# A Nanobody Against a Cation Transporter Dimerization Domain

The surface covered by this nanobody spanned two helices and the adjoining loops of its target, a cation transporter dimerization domain-containing protein from an uncultured Pseudoalteromonas sp. Nothing described here was measured; every structure and every effect on binding is a prediction.

Target sequence: LMDKELPDEEKQSIFDIAKMHPDVHGVHGIRTRQGGKIKFIQMHLELDDDLSLIRAHNVADEVEKMIVDCFESEVDILIHLDPLSVVVKH

Starting nanobody: QVQLQESGGGLVQAGGSLRLSCAASGTSDSIDIAGWYRQAPGKERELVASIFPRGITNYADSVKGRFTISRDNAKNTVYLQMNSLKPEDTAVYYCAVSLLPGPYYDDSSFYWGQGTQVTVSS

Computed backbone of the complex, before any changes:
């Protein structure tokens, strides 16, 4: 019943992939679970306030595609988009 | 101390080719993810090519079909083969790599090279 987190190395890869995208200014709140053959990934991408809704959506899709490709399409990803002006600065 | 050694830049005529290399040293850790970025004067840094686990690659539209990223795990080295070069490819090119085992996503993610100048004359 209890799912395991992904290995630390895979969590690091997820973080690094998201940070590679030039429009992604930060990444936080990565949560992962392995549920059978499906990897469940949740994260927040910190984006520029000035991005249009369409561009921000495309950034999320681009990050998702890069992650899915690395994990052979057994991935269920939930990405939350955070404008920089609303990110808690701590 | 991890160090990245970039090489292969220089001056080339339009239509020519260059091969950039980025070797990681000072570590026994393996390259996990690598990318080549470029920055022309007055422009923002652009991700040009990336290589991921399992050999998956990604390219900026402006270089697709002309540039190829690759890696040699035995040498801990990443390459960028640049063919059919254009004057608009002129920039400083930077290698960035992450290593495994890494800082476990709560630390600095990438090591960066110092940059190598590529100049394409018309």
């Amino acid at each position: 019943l209890m799912d395991k987190e992904l290995p630390d190395e895979e969590k690091q890869s997820i973080f690094d992939i998201a940070k590679m995208h030039p429009d992604v200014h930060g990444v936080h709140g990565i949560r992962t679970r392995q549920g059978g053959k499906i990897k469940f990934i949740q994260m927040h991408l910190e984006l520029d306030d000035d991005l249009s809704l369409i561009r921000a959506h495309n950034v999320a899709d681009e990050v998702e595609k890069m992650i899915v490709d690395c994990f052979e399409s057994e991935v269920d990803i939930l990405i939350h988009l955070d404008p920089l002006s609303v990110v808690v600065k701590h | 101390q991890v160090q990245l050694q970039e090489s292969g830049g220089g001056l080339v005529q339009a239509g020519g080719s260059l091969r950039l290399s980025c070797a990681a040293s000072g570590t026994s850790d393996s390259i996990d993810i690598a990318g080549w970025y470029r920055q022309a004067p007055g422009k923002e840094r652009e991700l040009v090519a990336s290589i991921f686990p399992r050999g998956i690659t990604n390219y900026a539209d402006s270089v697709k079909g002309r540039f190829t990223i690759s890696r040699d795990n035995a040498k801990n080295t990443v390459y960028l083969q640049m063919n059919s070069l254009k004057p608009e490819d002129t920039a400083v090119y930077y290698c960035a790599v992450s290593l495994l085992p890494g800082p476990y996503y709560d630390d600095s993610s990438f090591y960066w090279g110092q940059g190598t100048q590529v100049t394409v004359s018309s």

Residues are numbered sequentially along each chain, without an antibody numbering scheme. One target helix presented E9, Q12, S13, F15, D16, I17 and M20, and the other presented M66, D69 and C70, with E72 in the loop beyond. The nanobody's CDR1 and CDR3 loops lay along the first helix, while CDR2 reached across to the second. Every mutation was made in the nanobody, and each variant was compared with the current lead, the best design up to that point.

## 1. G55D

The G55D variant was predicted to be a stronger binder than the starting design. Position 55, in CDR2, made no persistent contact with the target as either glycine or aspartate, so the contacts did not explain the gain. An effect on the shape of the loop was possible but was not demonstrated. The variant became the current lead.

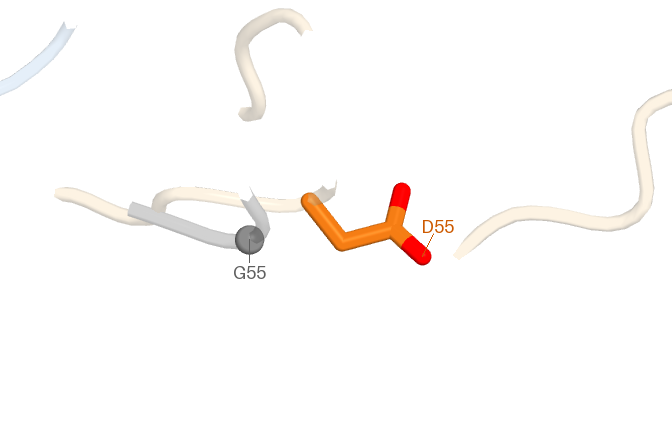
G55D is shown with no target residue near enough to draw, in the close-up colours of gray for the old side chain, orange for the new and blue for the target. Throughout, dashed lines are the polar contacts of just the one model drawn; only those that persist from model to model count as bonds in the text.

## 2. G102L

In the calculations, G102L appeared to compromise binding. The CDR3 glycine had only grazed target Q12, whereas leucine rested against it. However, the hydrogen bond between binder S98 and target D16 disappeared, suggesting that the added bulk disturbed other parts of the loop. Glycine was retained.

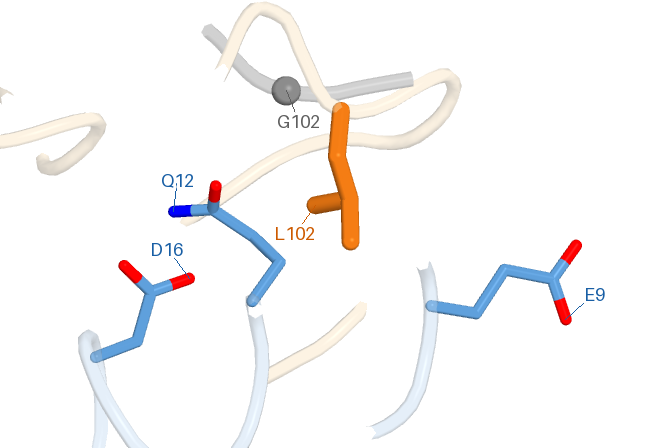
G102L is shown with target E9, Q12 and D16.

## 3. G35H

With G35H, the binder was expected to bind far less tightly. G35, in CDR1, lay just within reach of target M20, and with histidine there the complex could not be modelled reliably. A plausible reading was that the absence of a side chain had left room for the methionine, room that an imidazole ring would take away. The lead was unchanged.

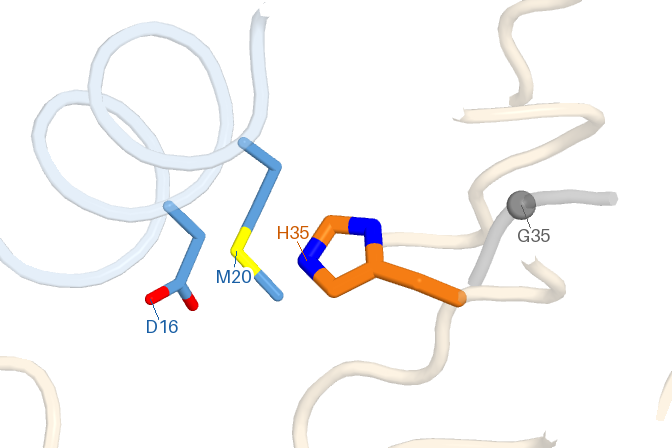
G35H is shown with target D16 and M20.

## 4. L99F

The computed verdict on L99F was that binding held about steady. Neither leucine nor phenylalanine at this CDR3 position engaged the target consistently, which probably explained why the larger ring was tolerated. Binder Y104 picked up a contact with target K11, to no evident benefit, and the mutation was not adopted.

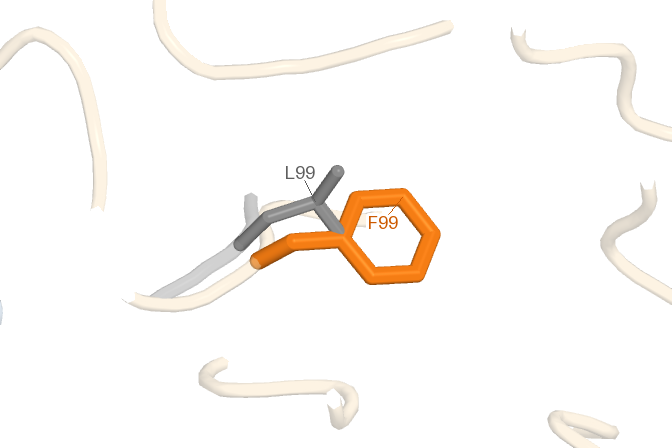
L99F is shown with no target residue near enough to draw.

## 5. Y105F

Modelling Y105F suggested essentially unchanged binding to the target. The CDR3 tyrosine had lain against target K11, F15 and I30. Phenylalanine, which lacks only the hydroxyl group, kept the hydrophobic partners F15 and I30 but no longer met K11. Neither the hydroxyl nor the lysine contact seemed to matter much, and the lead stayed as it was.

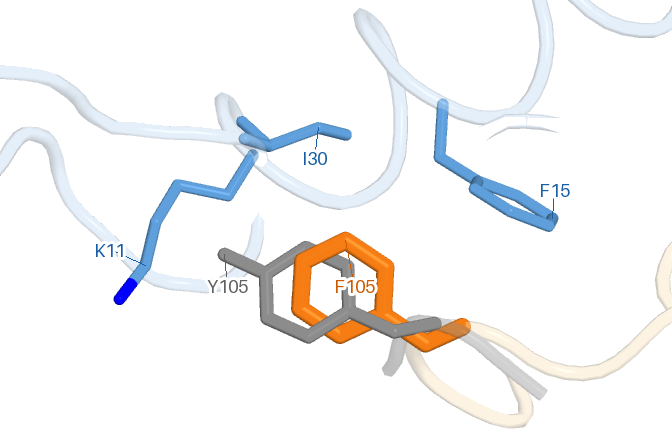
Y105F is shown with target K11, F15 and I30.

## 6. D32H and Y105F

Together, D32H and Y105F were predicted to make the binder more potent than the current lead. In CDR1, D32 had formed a hydrogen bond with target S13 while sitting close to the like charge of target D16. Histidine preserved that bond, removed the negative charge and added contact with target E9. F105 had no lasting target contact in this model, and binder K64 came near the similarly charged target K65.

Because Y105F alone had been neutral on the same lead, the comparison pointed to D32H, probably through relief of repulsion beside an acidic helix. Both mutations were carried forward.

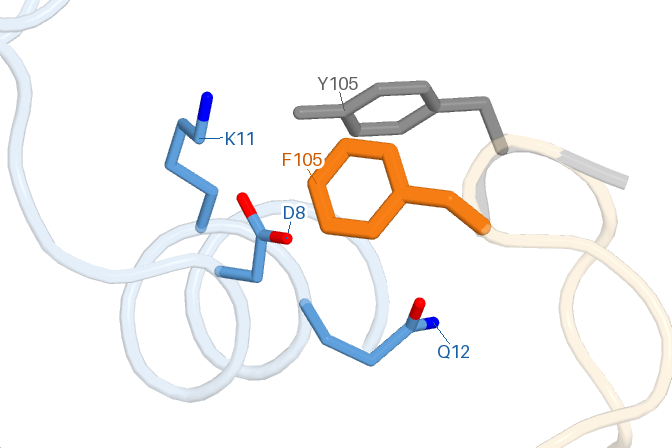
Y105F is shown with target D8, K11 and Q12, the old binder being overlaid on the new pose.

## 7. G102L

On the updated lead, the G102L variant was predicted to be a weaker binder. Glycine had no regular target contact here, and leucine again settled against target Q12. This time binder L100 lost its contact with target E9. In both backgrounds, then, the new contact came with a loss elsewhere in CDR3, as might happen if the loop relied on the small size or backbone freedom of glycine. G102 was kept.

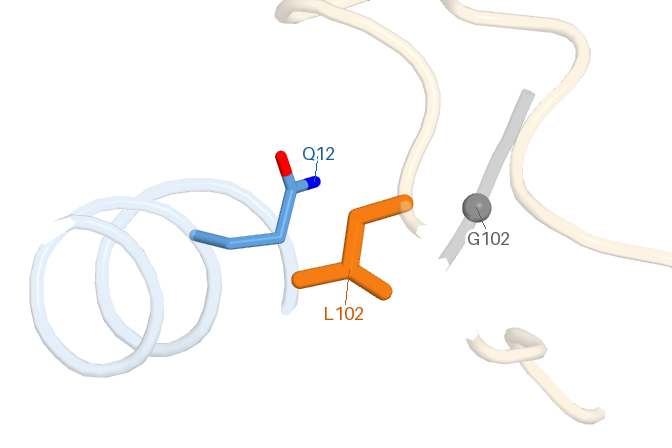
G102L is shown with target Q12.

## 8. L99F

In the calculations, L99F appeared to be neutral on this lead as well. Position 99 remained out of sustained contact with the target before and after the mutation. Extra hydrophobic surface presumably offered little where it had no partner to bury, and the current lead kept its leucine.

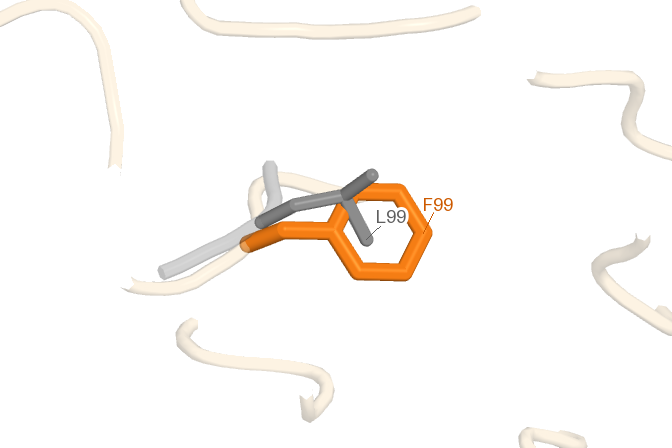
L99F is shown without target residues, none being close enough to include.

## 9. F105G and D106S

With F105G and D106S, the binder was expected to bind about as tightly as the lead. F105 had no stable target contact in this lead, and the glycine replacing it merely brushed target F15, as did both aspartate and serine at position 106. That an entire ring and a charge could be removed suggested that these CDR3 side chains contributed little in this background. Neither mutation was taken up.

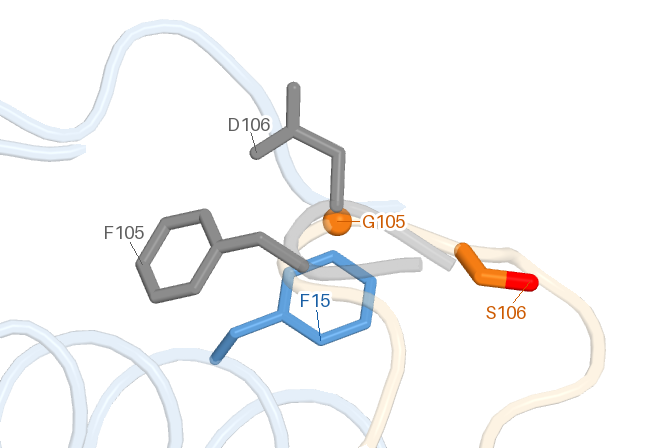
F105G and D106S are shown with target F15, the old binder being overlaid on the new pose.

## 10. F110H

The computed verdict on F110H was that binding worsened greatly. In CDR3, F110 had rested on target D16 and M20. Histidine formed a hydrogen bond with D16 and leaned against target F15 and K19, but left M20. Binder L47 and S50 also lost hold of M20, and binder R54 lost its hydrogen bond to the backbone of target C70.

New contacts arose, from binder H32 to target Q12 and D16 and from binder R45 to target P22, but did not compensate. The likely lesson was that a polar ring could not replace phenylalanine in the largely hydrophobic shell around the methionine. F110 was retained.

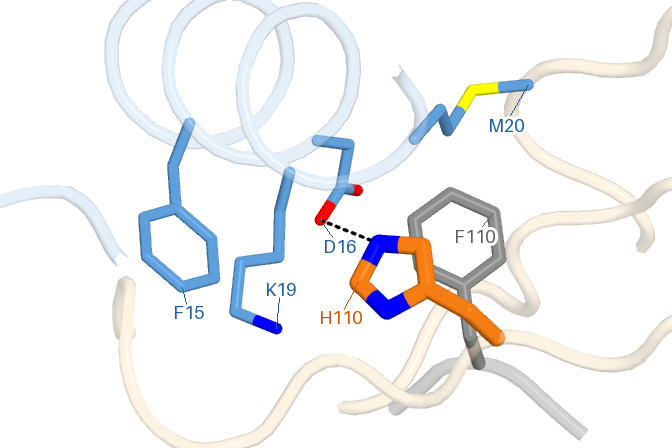
F110H is shown with target F15, D16, K19 and M20.

## 11. S98L, F105L and D106N

Modelling S98L, F105L and D106N together suggested much poorer binding. S98 had donated a hydrogen bond to target D16, whereas leucine could only press a nonpolar surface against the carboxylate. L105 and N106, replacing residues with little or no target contact, skimmed target Q12. In CDR1, H32 lost its bond to target S13, and I33 withdrew from target S13 and I17.

Covering an acidic group without a polar partner was a plausible cause, but the three CDR3 mutations were not tested separately. The lead was unchanged.

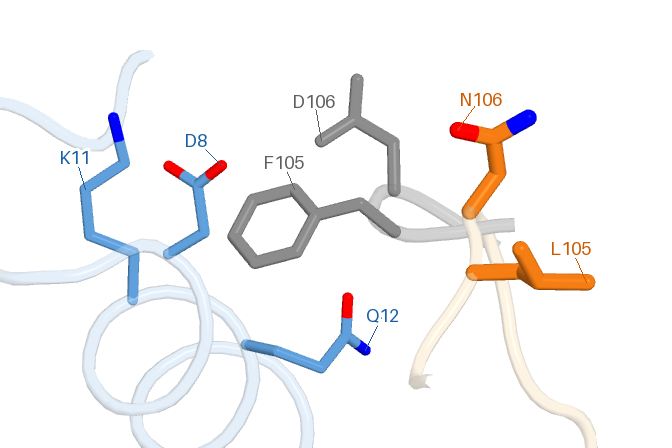
F105L and D106N are shown with target D8, K11 and Q12.

## 12. I56P, L99F and D106S

The combination of I56P, L99F and D106S was predicted to render the binder more potent than the current lead. In CDR2, I56 had lain against target D69, C70 and E72. Proline kept the contacts with C70 and E72, while binder F52 now reached D69 and binder R54 gave up its bond to the C70 backbone. F99 stayed clear of the target, and S106, like the aspartate before it, was only marginally in contact with target F15.

Proline restricts the backbone and might have steadied CDR2, but no variant isolated I56P, so the gain could be assigned only to the combination. All three mutations entered the lead.

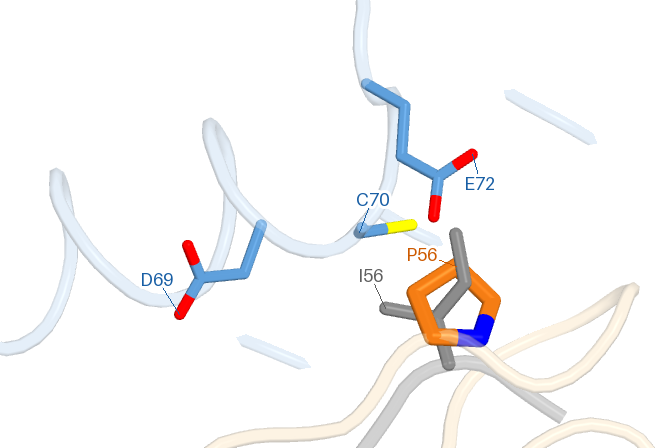
I56P is shown with target D69, C70 and E72.

## 13. A34P, G35M and F105W

The variant carrying A34P, G35M and F105W was predicted to be a far weaker binder than the lead. In CDR1, proline lost the faint contact that A34 had made with target M20, while M35 pressed directly against that residue. W105 kept the contact F105 made with target F15 in this lead and extended to target I30.

Binder I33 lost target S13, I17 and M20, although binder F52 gained M20, F110 gained target K19, and R54 formed a salt bridge with target E10. Displacement of CDR1 would fit the result for G35H, but no single mutation could be blamed. The variant was set aside.

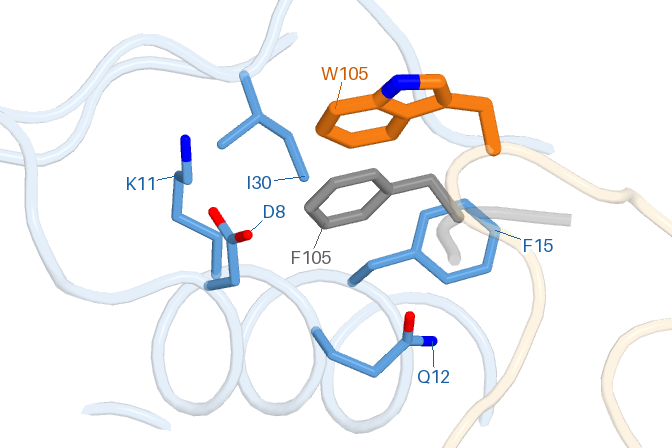
F105W is shown with target D8, K11, Q12, F15 and I30.

## 14. H32N, P53G and F105I

In the calculations, H32N, P53G and F105I together appeared to compromise binding severely. Asparagine maintained the hydrogen bond from position 32 to target S13. In CDR2, glycine lost the light contacts of P53 with target S13 and C70, and in CDR3, I105 left target F15 and only grazed target Q12. The backbone hydrogen bond from binder Y104 to Q12 disappeared, while binder Y37 and P56 gained contact with target M20 and D69, respectively.

These modest shifts did not readily explain so large a decline, though replacing a rigid proline with glycine might have loosened CDR2. None of the mutations was kept.

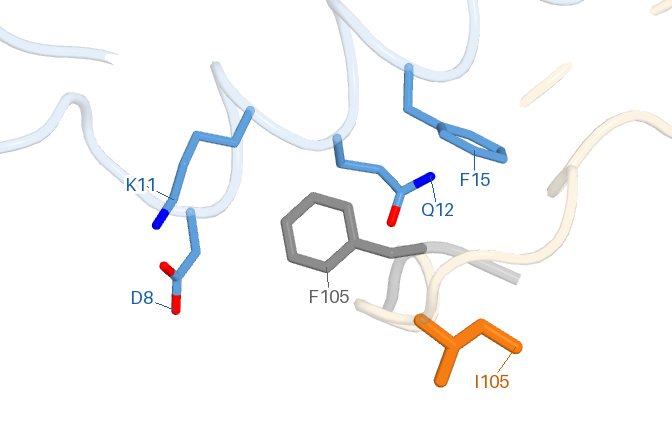
F105I is shown with target D8, K11, Q12 and F15.

## 15. S109G

With S109G, the binder was expected to bind roughly as tightly as before. Removing this CDR3 serine eliminated its hydrogen bond to target D16, and the backbone bond from binder Y104 to target Q12 was also lost. Both seemed dispensable, perhaps because water could replace them and binder S98 still served D16. With no gain predicted, the lead kept S109.

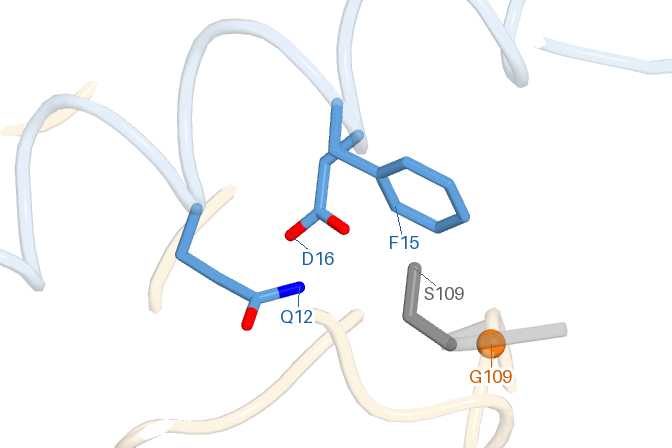
S109G is shown with target Q12, F15 and D16.

## 16. A34P and L100F

The computed verdict on A34P with L100F was that binding worsened sharply. Proline, like alanine, sat at the very edge of target M20. In CDR3, F100 retained the leucine's contact with target E9 and added target Q12, while binder F110 gained target K19. However, binder I33, L47 and P56 parted from target S13, M66 and C70, respectively.

Losses on both helices suggested a shift of the whole binder. Both variants containing A34P had fared poorly, consistent with proline distorting the backbone next to I33, but it was never tested alone. The lead stood.

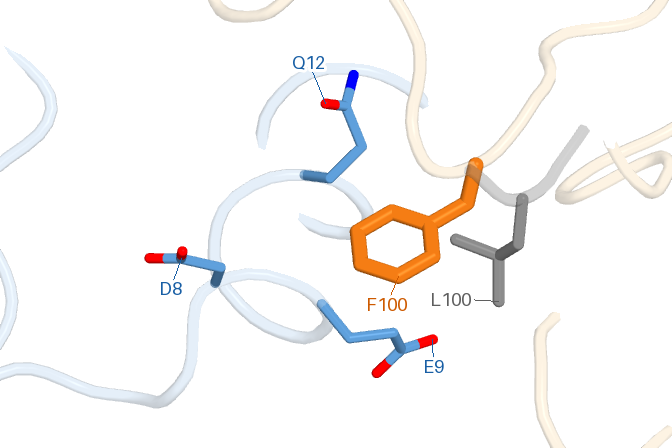
L100F is shown with target D8, E9 and Q12.

## 17. G35I

Modelling G35I suggested far poorer binding to the target. Isoleucine made firm contact with target M20, which glycine had scarcely reached, but binder L47 lost M20 and binder F110 lost target D16. New contacts from binder R45, N58 and F110 to target P22, D69 and K19, respectively, did not make up the difference.

Polar histidine, flexible methionine and branched isoleucine had each appeared at position 35 in a much weaker predicted binder, which implicated bulk rather than polarity. Glycine was retained.

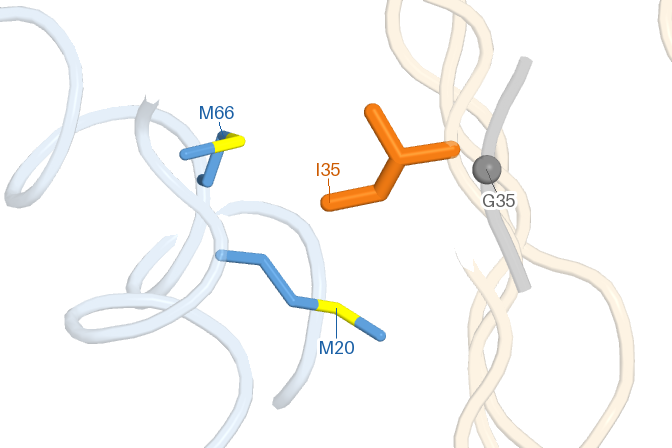
G35I is shown with target M20 and M66.

## 18. P56L, G102L and F105K

Together, P56L, G102L and F105K were predicted to leave the binder less potent than the current lead. L56 kept contact with target C70 but lost target E72, which formed a salt bridge with binder R54. Position 102 stayed away from the target as either residue. K105 exchanged the ring's contact with target F15 for a backbone hydrogen bond to target Q12, while binder Y104 lost its own bond to Q12.

The decline matched the earlier G102L results, although the other mutations might have contributed. The lead was unchanged.

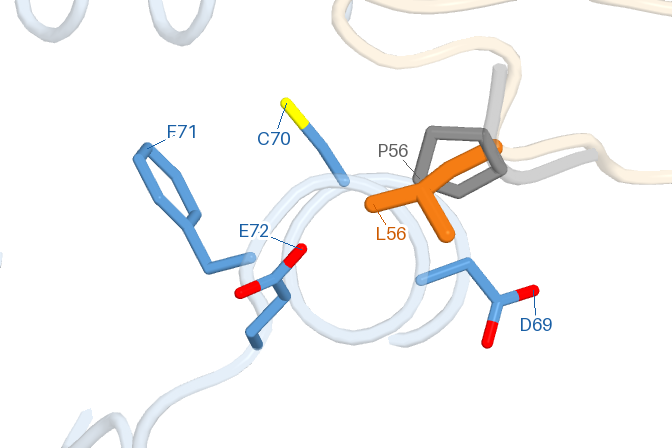
P56L is shown with target D69, C70, F71 and E72.

## The final design

The best design overall was variant 12, carrying D32H, G55D, I56P, L99F, Y105F and D106S. It was predicted to bind far better than the starting nanobody, and its interface was modelled with confidence.

Final nanobody: QVQLQESGGGLVQAGGSLRLSCAASGTSDSIHIAGWYRQAPGKERELVASIFPRDPTNYADSVKGRFTISRDNAKNTVYLQMNSLKPEDTAVYYCAVSFLPGPYFSDSSFYWGQGTQVTVSS

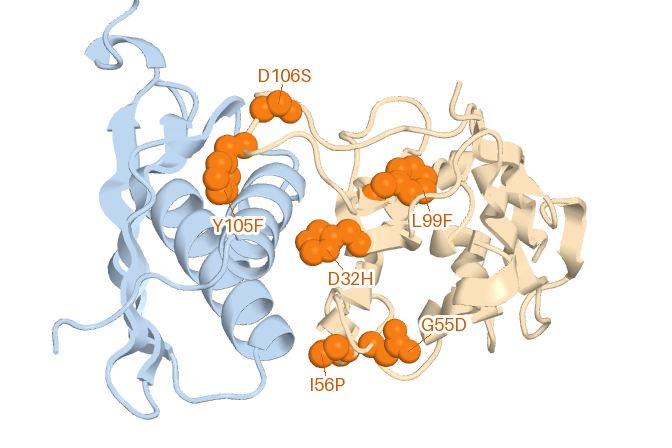
The whole final complex is shown with the target in pale blue, the binder in pale orange and the side chains that differ from the start as orange spheres.

## What the target asked of a binder

The predictions favored a snug, largely hydrophobic enclosure for target M20. Binder I33, L47, S50 and F110 surrounded it, Y37 formed a hydrogen bond with its backbone, and G35 apparently left it room. Phenylalanine was preferred to histidine at binder position 110, and glycine to every larger residue tried at position 35.

Near target S13 and D16, the models favored polar groups without a negative charge: histidine at binder position 32 and, less certainly, serine at 98. On the second helix, the best design placed F52 against target M66, D69 and C70, with the compact P56 beside C70 and N58 hydrogen-bonded to D69. Aspartate at binder position 55 helped for reasons the contacts did not reveal, while positions 99, 105, 106 and 109 tolerated at least some substitutions.

The predictions argued against bulk at binder positions 35 and 102, a polar ring at 110 and an acid at 32. Proline at 34, glycine at 53 and leucine at 98 were suspect, though seen only in combinations. Above all, they favored preserving the fit around target M20 over adding contacts at its expense.